The surface this antibody covers is mostly helical. One stretch offers small and hydrophobic side chains flanked by glutamates, and another runs through a short loop, with lysines and an arginine nearby. It belongs to an antibiotic biosynthesis monooxygenase from Betaproteobacteria.

Target sequence: MTVVTSVKVKPGKFDEYMAYLAGPYRELMEASKKAGNIVGYSVYSTRPRTPNEADLYLTTTYANMAAFDGMEDREAPLMNKVFGSRKQSMQKSADRESMREVIGSELVRELILK

Starting antibody Fv, heavy and light chains: VH: QVQLVQSGAEVKKPGSSVKVSCKASGYSFIFYDMHWVRQAPGQGLEWMGWIYFLSGNTQYNEKFKGRVTITADKSTSTAYMELSSLRSEDTAVYYCARLHQISDYWGQGTTVTVSS VL: DIQMTQSPSSLSASVGDRVTITCKASQNIDDYLAWYQQKPGKAPKSLISSASTLQSGVPSRFSGSGSGTDFTLTISSLQPEDFATYFCQQADSSVYTFGQGTKVEIK

The two are predicted to dock like this:
């Protein structure tokens, strides 16, 4: 089961957001994969046709519905630890919001065609 | 590969200042803190402070607050620690480090000797 | 500041022994605790993060446990290369603190 997060990058923030994805985001995703919380993750660029279409899709794949349920409780401790101390992580979360907007989040499932 | 490479050893007189550099490579450094930690001969580790590359925000160990200045140059991915009004008890190995609970990296250390 | 107290200050043990080092925080730090190994003349090396998470490349004989204020590093079967000083460190606060260290000597 895969969560697809649609992201719009704020004007002038693309290079900065790419650096975030290559640093803390990747570190978090790799730690989550090592812990067995996720099966995998990917980042896709798009070619948007209108101003409101996403610039990026961020995907996270879970083994089953049980792995998806309770994911926030499992991921929050890892997220806090990627940003240094517990106290610093709250301040650094705002940096992400200054770079991009989440415009959609969808849970998708592969259909087997016959 | 993450690397933290520090400037070379220094010999200083009491009352002078020292500035140690730490160049980061192999990661997206602007979203991470850089820490400075020192170790006097035969002693434990003593945290001096950190700088957050993105904002330039710092936090210092109160013991050093009047004497230590930590700065960063984003264009060269380099952090600096300057310790002023040096005393003989400041003789130590000075480390830069990226300290995160998931993964930590340390520089090779810079020996600073304060002697008359 | 959050004080970190290690026990013992030093110990001697034989190859194959089970070694236990404790670290006590002056206040609750949940699991925001790391363990480091340092050999003479070298920078510290991270062993354990988040109280119990083994770092990449660290032998499985090392383990960490604890939460809140009391933490333990265990070496299940001491090896000759484990002769070193071990430090705990908290990252609950934005002001980081280290324990005073525990020197492990091989008999």

Residues are numbered sequentially along each chain, not by an antibody scheme. Antibody residues are labelled heavy-chain or light-chain, and those with no chain label are the target's. Every structure and every change in binding here comes from prediction, with nothing measured at the bench. Each variant is built on the best design so far, the incumbent, and compared with it. Swaps come in pairs, so an outcome belongs to the pair and its explanation is an inference.

The first variant combines heavy-chain H100N with light-chain D92Y. The histidine, in CDR-H3, lies against target V82 and F83 and hydrogen-bonds to the V82 backbone, while the aspartate, in CDR-L3, forms a salt bridge with R86. Predicted binding is greatly improved, and both swaps enter the incumbent. The asparagine gives up F83 but keeps the V82 contacts and adds a hydrogen bond to E27, so its small amide may help by linking both stretches of the site. The tyrosine hydrogen-bonds to R86 and rests against it, a familiar partnership between ring and arginine.

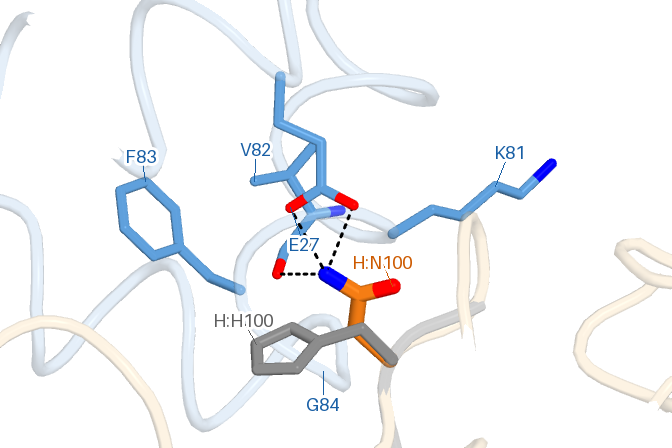
Heavy-chain H100N near target E27, V82 and F83, with the old side chain in gray, the new one in orange and target residues in blue. The close-ups each come from a single predicted structure, whose polar contacts are dashed; a bond that most other predictions lack is treated as absent in the text.

Next come heavy-chain S28A and I102E. The serine, in CDR-H1, touches target A19 and hydrogen-bonds to its backbone, and the isoleucine sits against E27, K81 and V82. The modelled interaction gets much weaker. Alanine keeps the A19 contact without the bond, and glutamate touches only A31. An acid probably suits neither the greasy V82 nor the like-charged E27.

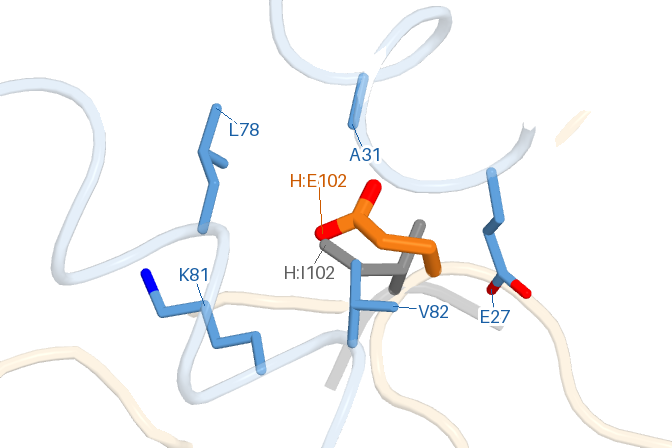
Heavy-chain I102E among target E27, A31, K81 and V82.

Heavy-chain Y32R is paired with light-chain D31E. The tyrosine covers target G23 and P24 and hydrogen-bonds to E27 and the G23 backbone, while the aspartate pairs with K81. This variant ranks far lower, and the prediction settles on no reliable arrangement. There are no new contacts to interpret, though arginine would plausibly be a poor replacement for a flat ring against glycine and proline.

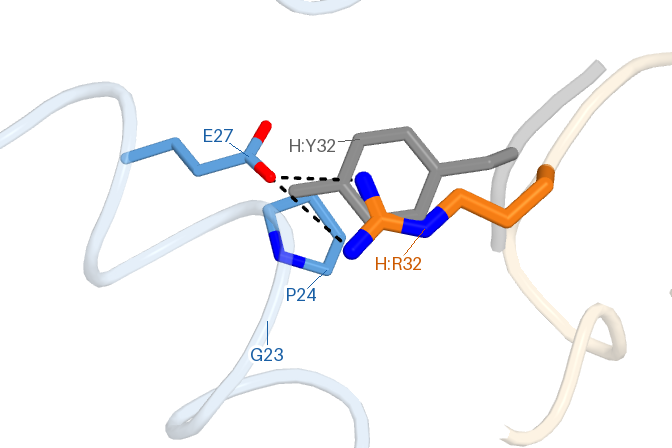
Heavy-chain Y32R beside target G23, P24 and E27.

Heavy-chain I102H replaces the isoleucine against target E27, K81 and V82, and light-chain Y92W replaces the tyrosine bonded to R86. Predicted binding is sharply reduced. The histidine leaves E27 but reaches A31 and L78, bonding to the L78 backbone, and the tryptophan touches R86 without a hydrogen bond. Light-chain Y32 also loses N80. The added contacts apparently do not make up for the original fit.

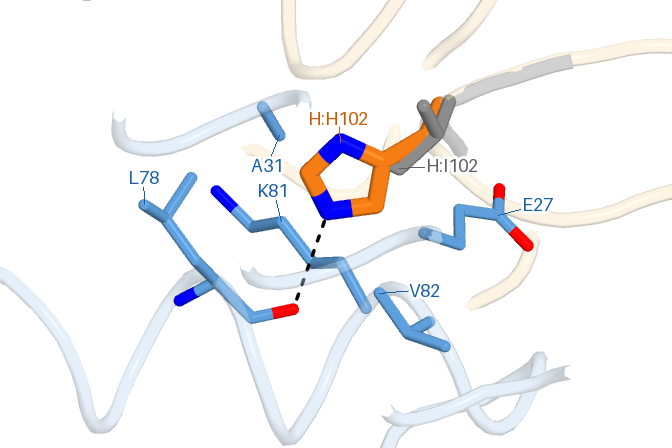
Heavy-chain I102H with target E27, A31, L78, K81 and V82.

The following variant carries heavy-chain N100W and light-chain S94Q. The asparagine links target E27 to the V82 backbone, whereas the serine only grazes S85 and Q88. The result is a much weaker modelled interaction. Tryptophan lies against V82 and F83 but makes neither hydrogen bond, and glutamine reaches K87. Heavy-chain Y32 loses G23 as well, suggesting that the bulky ring disturbs its neighbours.

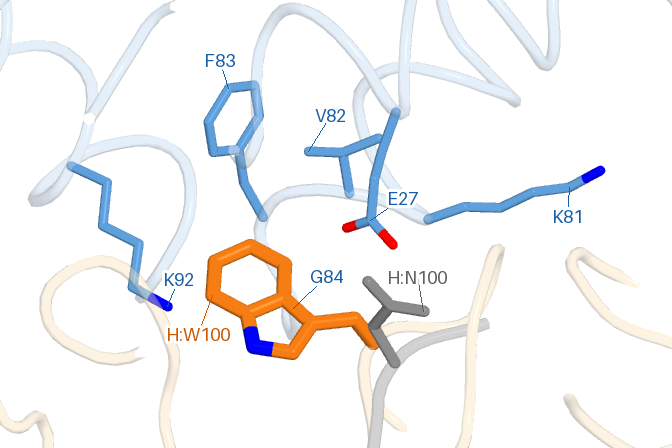
Heavy-chain N100W near target E27, V82 and F83.

Heavy-chain Y52D alters a CDR-H2 tyrosine that touches target K92 and D95 and bonds to the latter. With it, light-chain S50R alters a serine bonded to K81. The pair ranks far below the incumbent, with no dependable binding geometry. Repulsion is a reasonable guess, since the swaps put an acid near D95 and a base near K81.

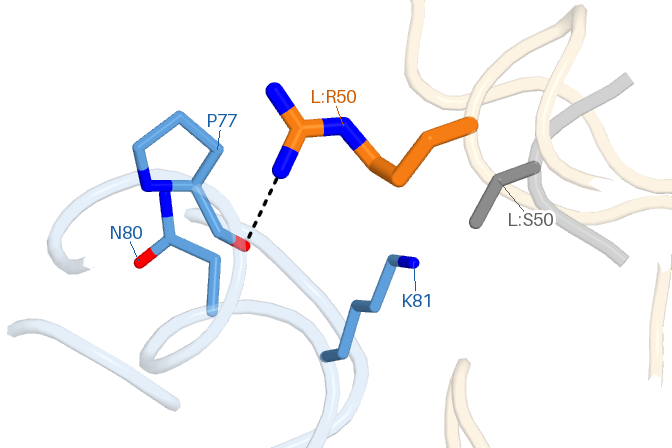
Light-chain S50R beside target P77, N80 and K81.

Heavy-chain S28R and S103L each replace a hydrogen-bonding serine, the first bonded to the target's A19 backbone and the second to E27. Predicted binding drops steeply, and the antibody's placement is too uncertain to read contacts from. Leucine cannot donate a side-chain bond to E27, and arginine may be too long for the space by A19.

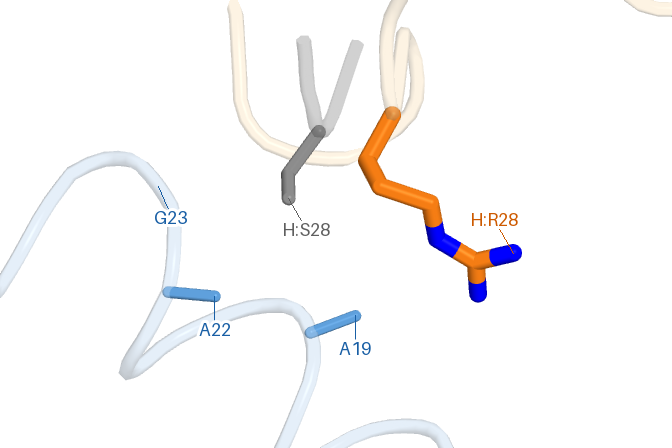
Heavy-chain S28R near target A19, A22 and G23.

Heavy-chain S28P changes the same serine at target A19, alongside heavy-chain F31M, where phenylalanine spans E16, A19, Y20, P24 and M99. The modelled interaction gets stronger, and this becomes the incumbent. Proline loses the hydrogen bond but lies against A19, A22 and G23, and neighbouring heavy-chain I30 now touches A19. Methionine keeps all of phenylalanine's partners. A compact ring seems to suit a helix face of such small residues, although heavy-chain Y52 gives up its bond to D95.

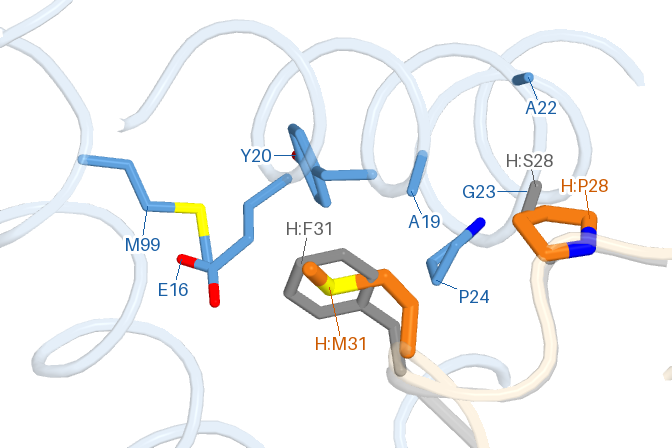
Heavy-chain S28P and F31M against target E16, A19, Y20, A22, G23, P24 and M99.

Heavy-chain P28M exchanges that proline on target A19, A22 and G23, while light-chain T53E changes a threonine that just brushes K34. Predicted binding is reduced. Methionine retains only A19, and the glutamate finds no lasting partner despite the nearby lysine. Shape probably matters more than hydrophobicity alone at heavy-chain position 28.

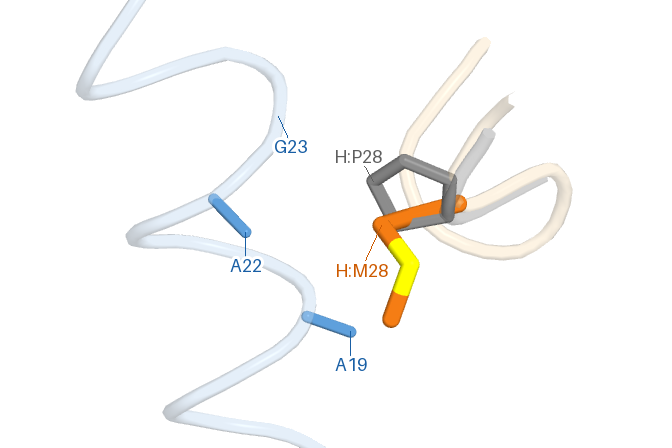
Heavy-chain P28M beside target A19, A22 and G23.

In the next variant, heavy-chain D33Q accompanies light-chain S94Y. The aspartate forms a salt bridge with target K92 and a hydrogen bond with Q88, which the serine also touches. The design ranks much lower. Glutamine merely rests against K92, tyrosine lies along K87 and Q88, and heavy-chain W50 loses Q88. Losing the charge pair is a likely cost, and the new ring may add crowding.

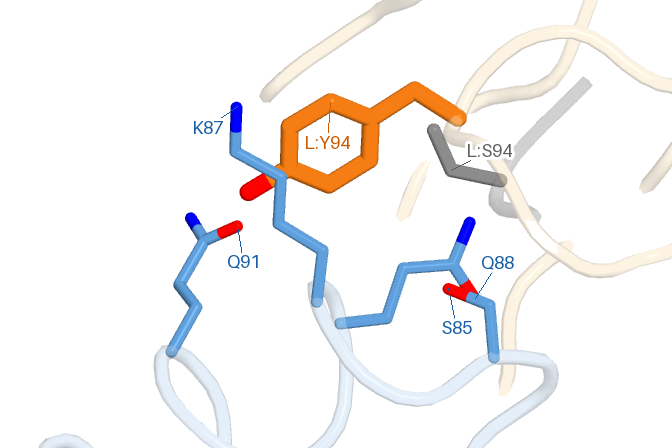
Light-chain S94Y near target S85, K87 and Q88.

Light-chain L54P and A91P introduce prolines where the leucine's backbone bonds to target K34 and the alanine skims G84 and S85. The modelled interaction gets weaker. The K34 bond disappears, the proline at light-chain 91 remains at the margin of the contact, and light-chain Y32 loses K81. Proline's restricted backbone may distort either loop.

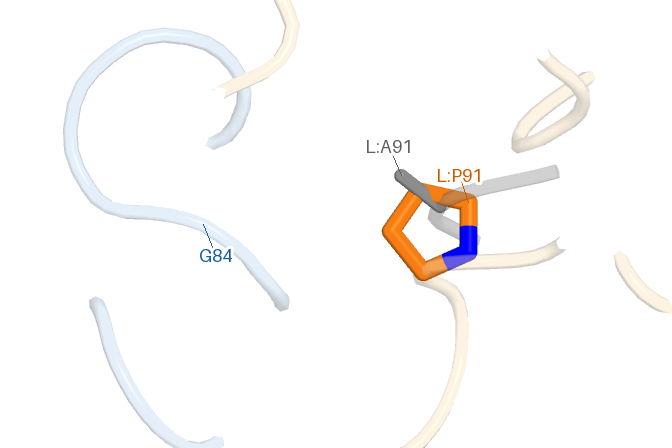
Light-chain A91P next to target G84.

Heavy-chain Y32I and Q101Y are tried together. The original tyrosine engages target G23, P24 and E27, and the glutamine touches K81 and bonds to the backbones of K81 and G84. Predicted binding is greatly reduced. Isoleucine makes no stable contact, while the new tyrosine touches L78 and K81 without either bond. Heavy-chain Y27 picks up G23 and E27, but heavy-chain M31 loses E16 and M99, which suggests that CDR-H1 has shifted.

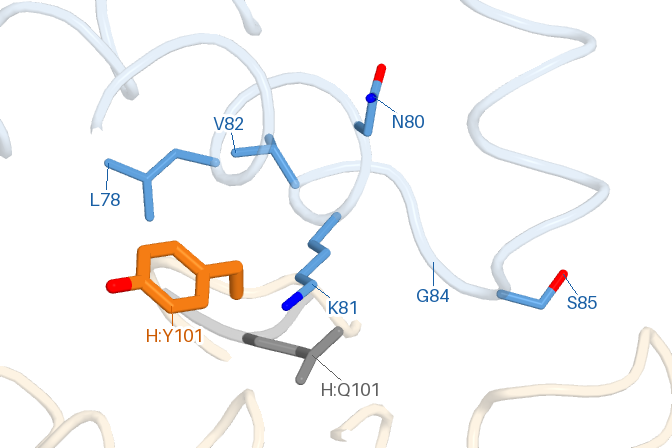
Heavy-chain Q101Y among target L78, K81, V82 and G84.

Heavy-chain Q101H also replaces the glutamine bonded to target K81 and G84, this time with light-chain S93T at a serine barely reaching S85. Here the modelled interaction weakens greatly. Threonine stays peripheral, and histidine touches K81 without the hydrogen bonds. Heavy-chain N100 loses its V82 bond and heavy-chain I102 loses E27 and K81, so a ring here seems to unsettle much of CDR-H3.

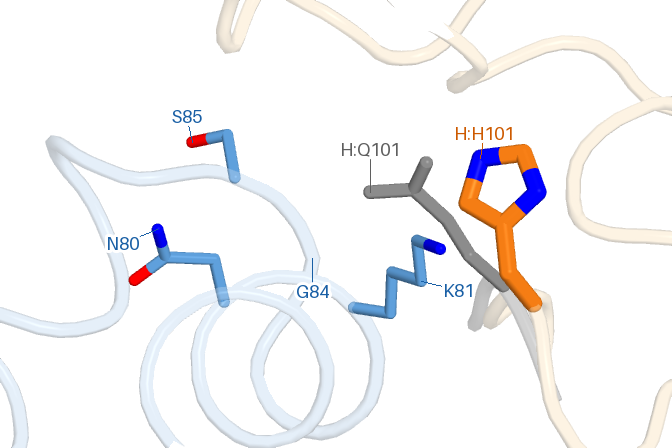
Heavy-chain Q101H near target K81, G84 and S85.

Light-chain A91G and S94D both lie in CDR-L3, where the alanine grazes target G84 and S85 and the serine touches Q88. This variant ranks higher and takes over as incumbent. Aspartate hydrogen-bonds to S85 and lies against K87, glycine still hardly touches the target, and light-chain Y92 gains a backbone-to-backbone bond with R86. A short acid suits this basic stretch, and glycine may let the loop settle. That appears to outweigh the loss of light-chain Y32's contacts with N80 and light-chain S50's bond to K81.

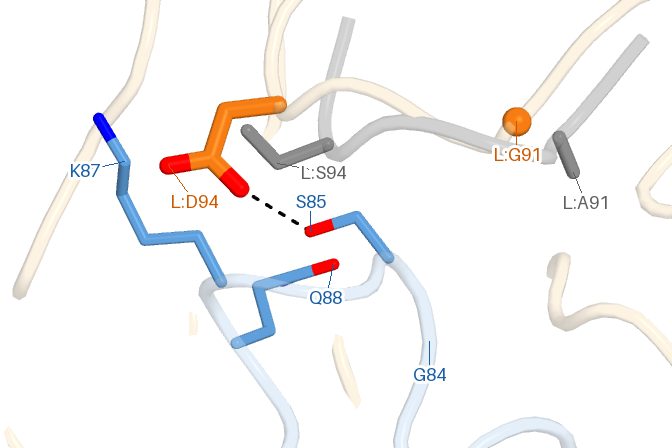
Light-chain A91G and S94D with target G84, S85, K87 and Q88.

Heavy-chain P28A shrinks the residue on target A19, A22 and G23, and light-chain Y32W enlarges the ring against K81, S85 and R86. Predicted binding is reduced. Tryptophan adds N80 and G84, and light-chain S50 regains its K81 bond, but alanine holds only A19. Proline's lost fit may be responsible, though the tryptophan's own effect is unknown.

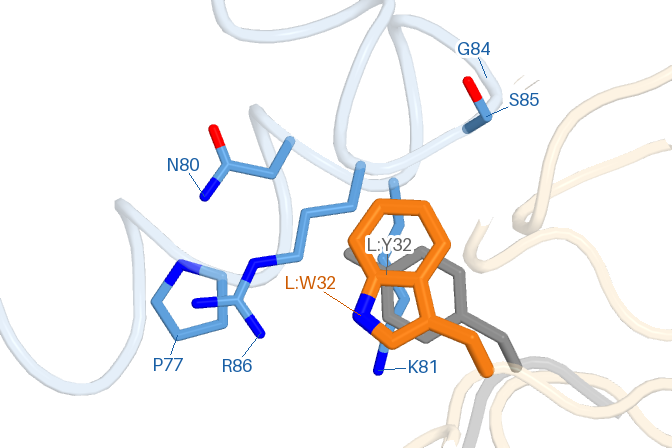
Light-chain Y32W beside target N80, K81, G84, S85 and R86.

Heavy-chain Y52F trims the hydroxyl from a ring touching target K92, while light-chain Y92G removes the side chain of the residue that lies against R86 and bonds to its backbone. The modelled interaction becomes far weaker. Phenylalanine keeps K92, but glycine has no steady contact. Light-chain D30 also loses its salt bridge with R86, and heavy-chain L54 loses E16. The loosened hold on R86 is the more likely cause.

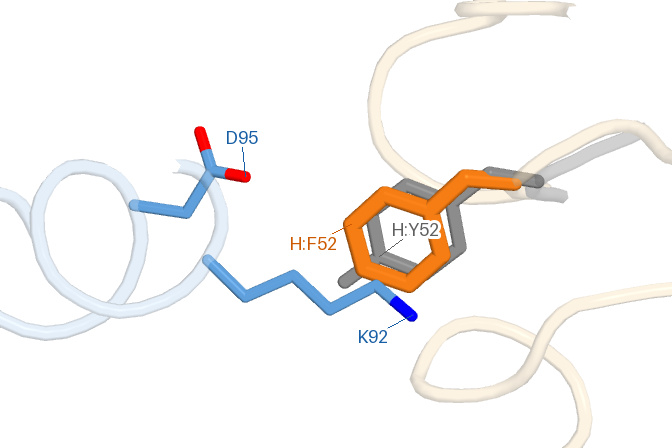
Heavy-chain Y52F near target K92 and D95.

Heavy-chain Y52V and L54K change the tyrosine on target K92 and the leucine touching E16 and D95. The pair ranks lower. Lysine forms a salt bridge with E16 but leaves D95, and valine does not reliably reach the target. Heavy-chain M31 loses M99, and light-chain D30 loses R86. An exposed salt bridge may be too little return for the lost packing.

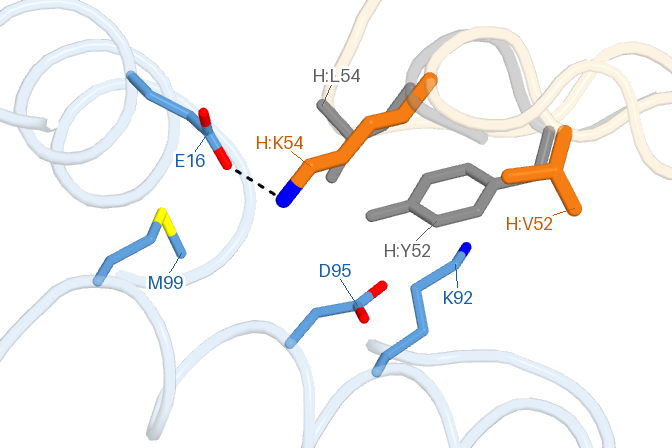
Heavy-chain Y52V and L54K with target E16, K92, D95 and M99.

The best design overall carries heavy-chain S28P, F31M and H100N with light-chain A91G, D92Y and S94D. It ranks far above the starting antibody, and its interface is predicted with confidence.

Final sequences: VH: QVQLVQSGAEVKKPGSSVKVSCKASGYPFIMYDMHWVRQAPGQGLEWMGWIYFLSGNTQYNEKFKGRVTITADKSTSTAYMELSSLRSEDTAVYYCARLNQISDYWGQGTTVTVSS VL: DIQMTQSPSSLSASVGDRVTITCKASQNIDDYLAWYQQKPGKAPKSLISSASTLQSGVPSRFSGSGSGTDFTLTISSLQPEDFATYFCQQGYSDVYTFGQGTKVEIK

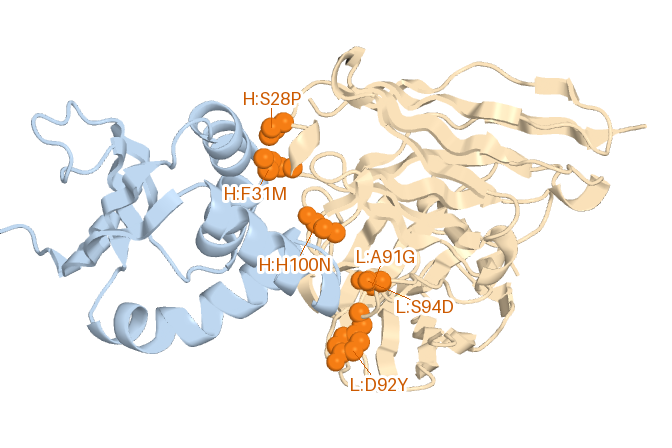
The final complex, with the target in pale blue, the antibody in pale orange and side chains that differ from the start as orange spheres.

Along the target helix from E16 to P24, the predictions favor close packing: a compact proline at heavy-chain 28, a hydrophobic residue such as methionine at heavy-chain 31, and tyrosine at heavy-chain 32. Target E27 is best served by polar partners, namely that tyrosine and heavy-chain R98, N100 and S103. Around target K81 and V82, the preferred CDR-H3 has slim amides at heavy-chain 100 and 101, engaging the target's backbone, and an aliphatic side chain at heavy-chain 102.

On the basic side of the site, the predictions favor short acids, with heavy-chain D33 at target K92, light-chain D31 at K81, light-chain D30 at R86, and light-chain D94 by S85 and K87. Tyrosines complement them, at light-chain 92 against R86 and at heavy-chain 52 against K92. Bearing in mind that no swap is tested alone, the changes to avoid are rings at heavy-chain 100 to 102, like charges placed close together, prolines at light-chain 54 and 91, and trading an existing hydrogen bond or salt bridge simply for more bulk.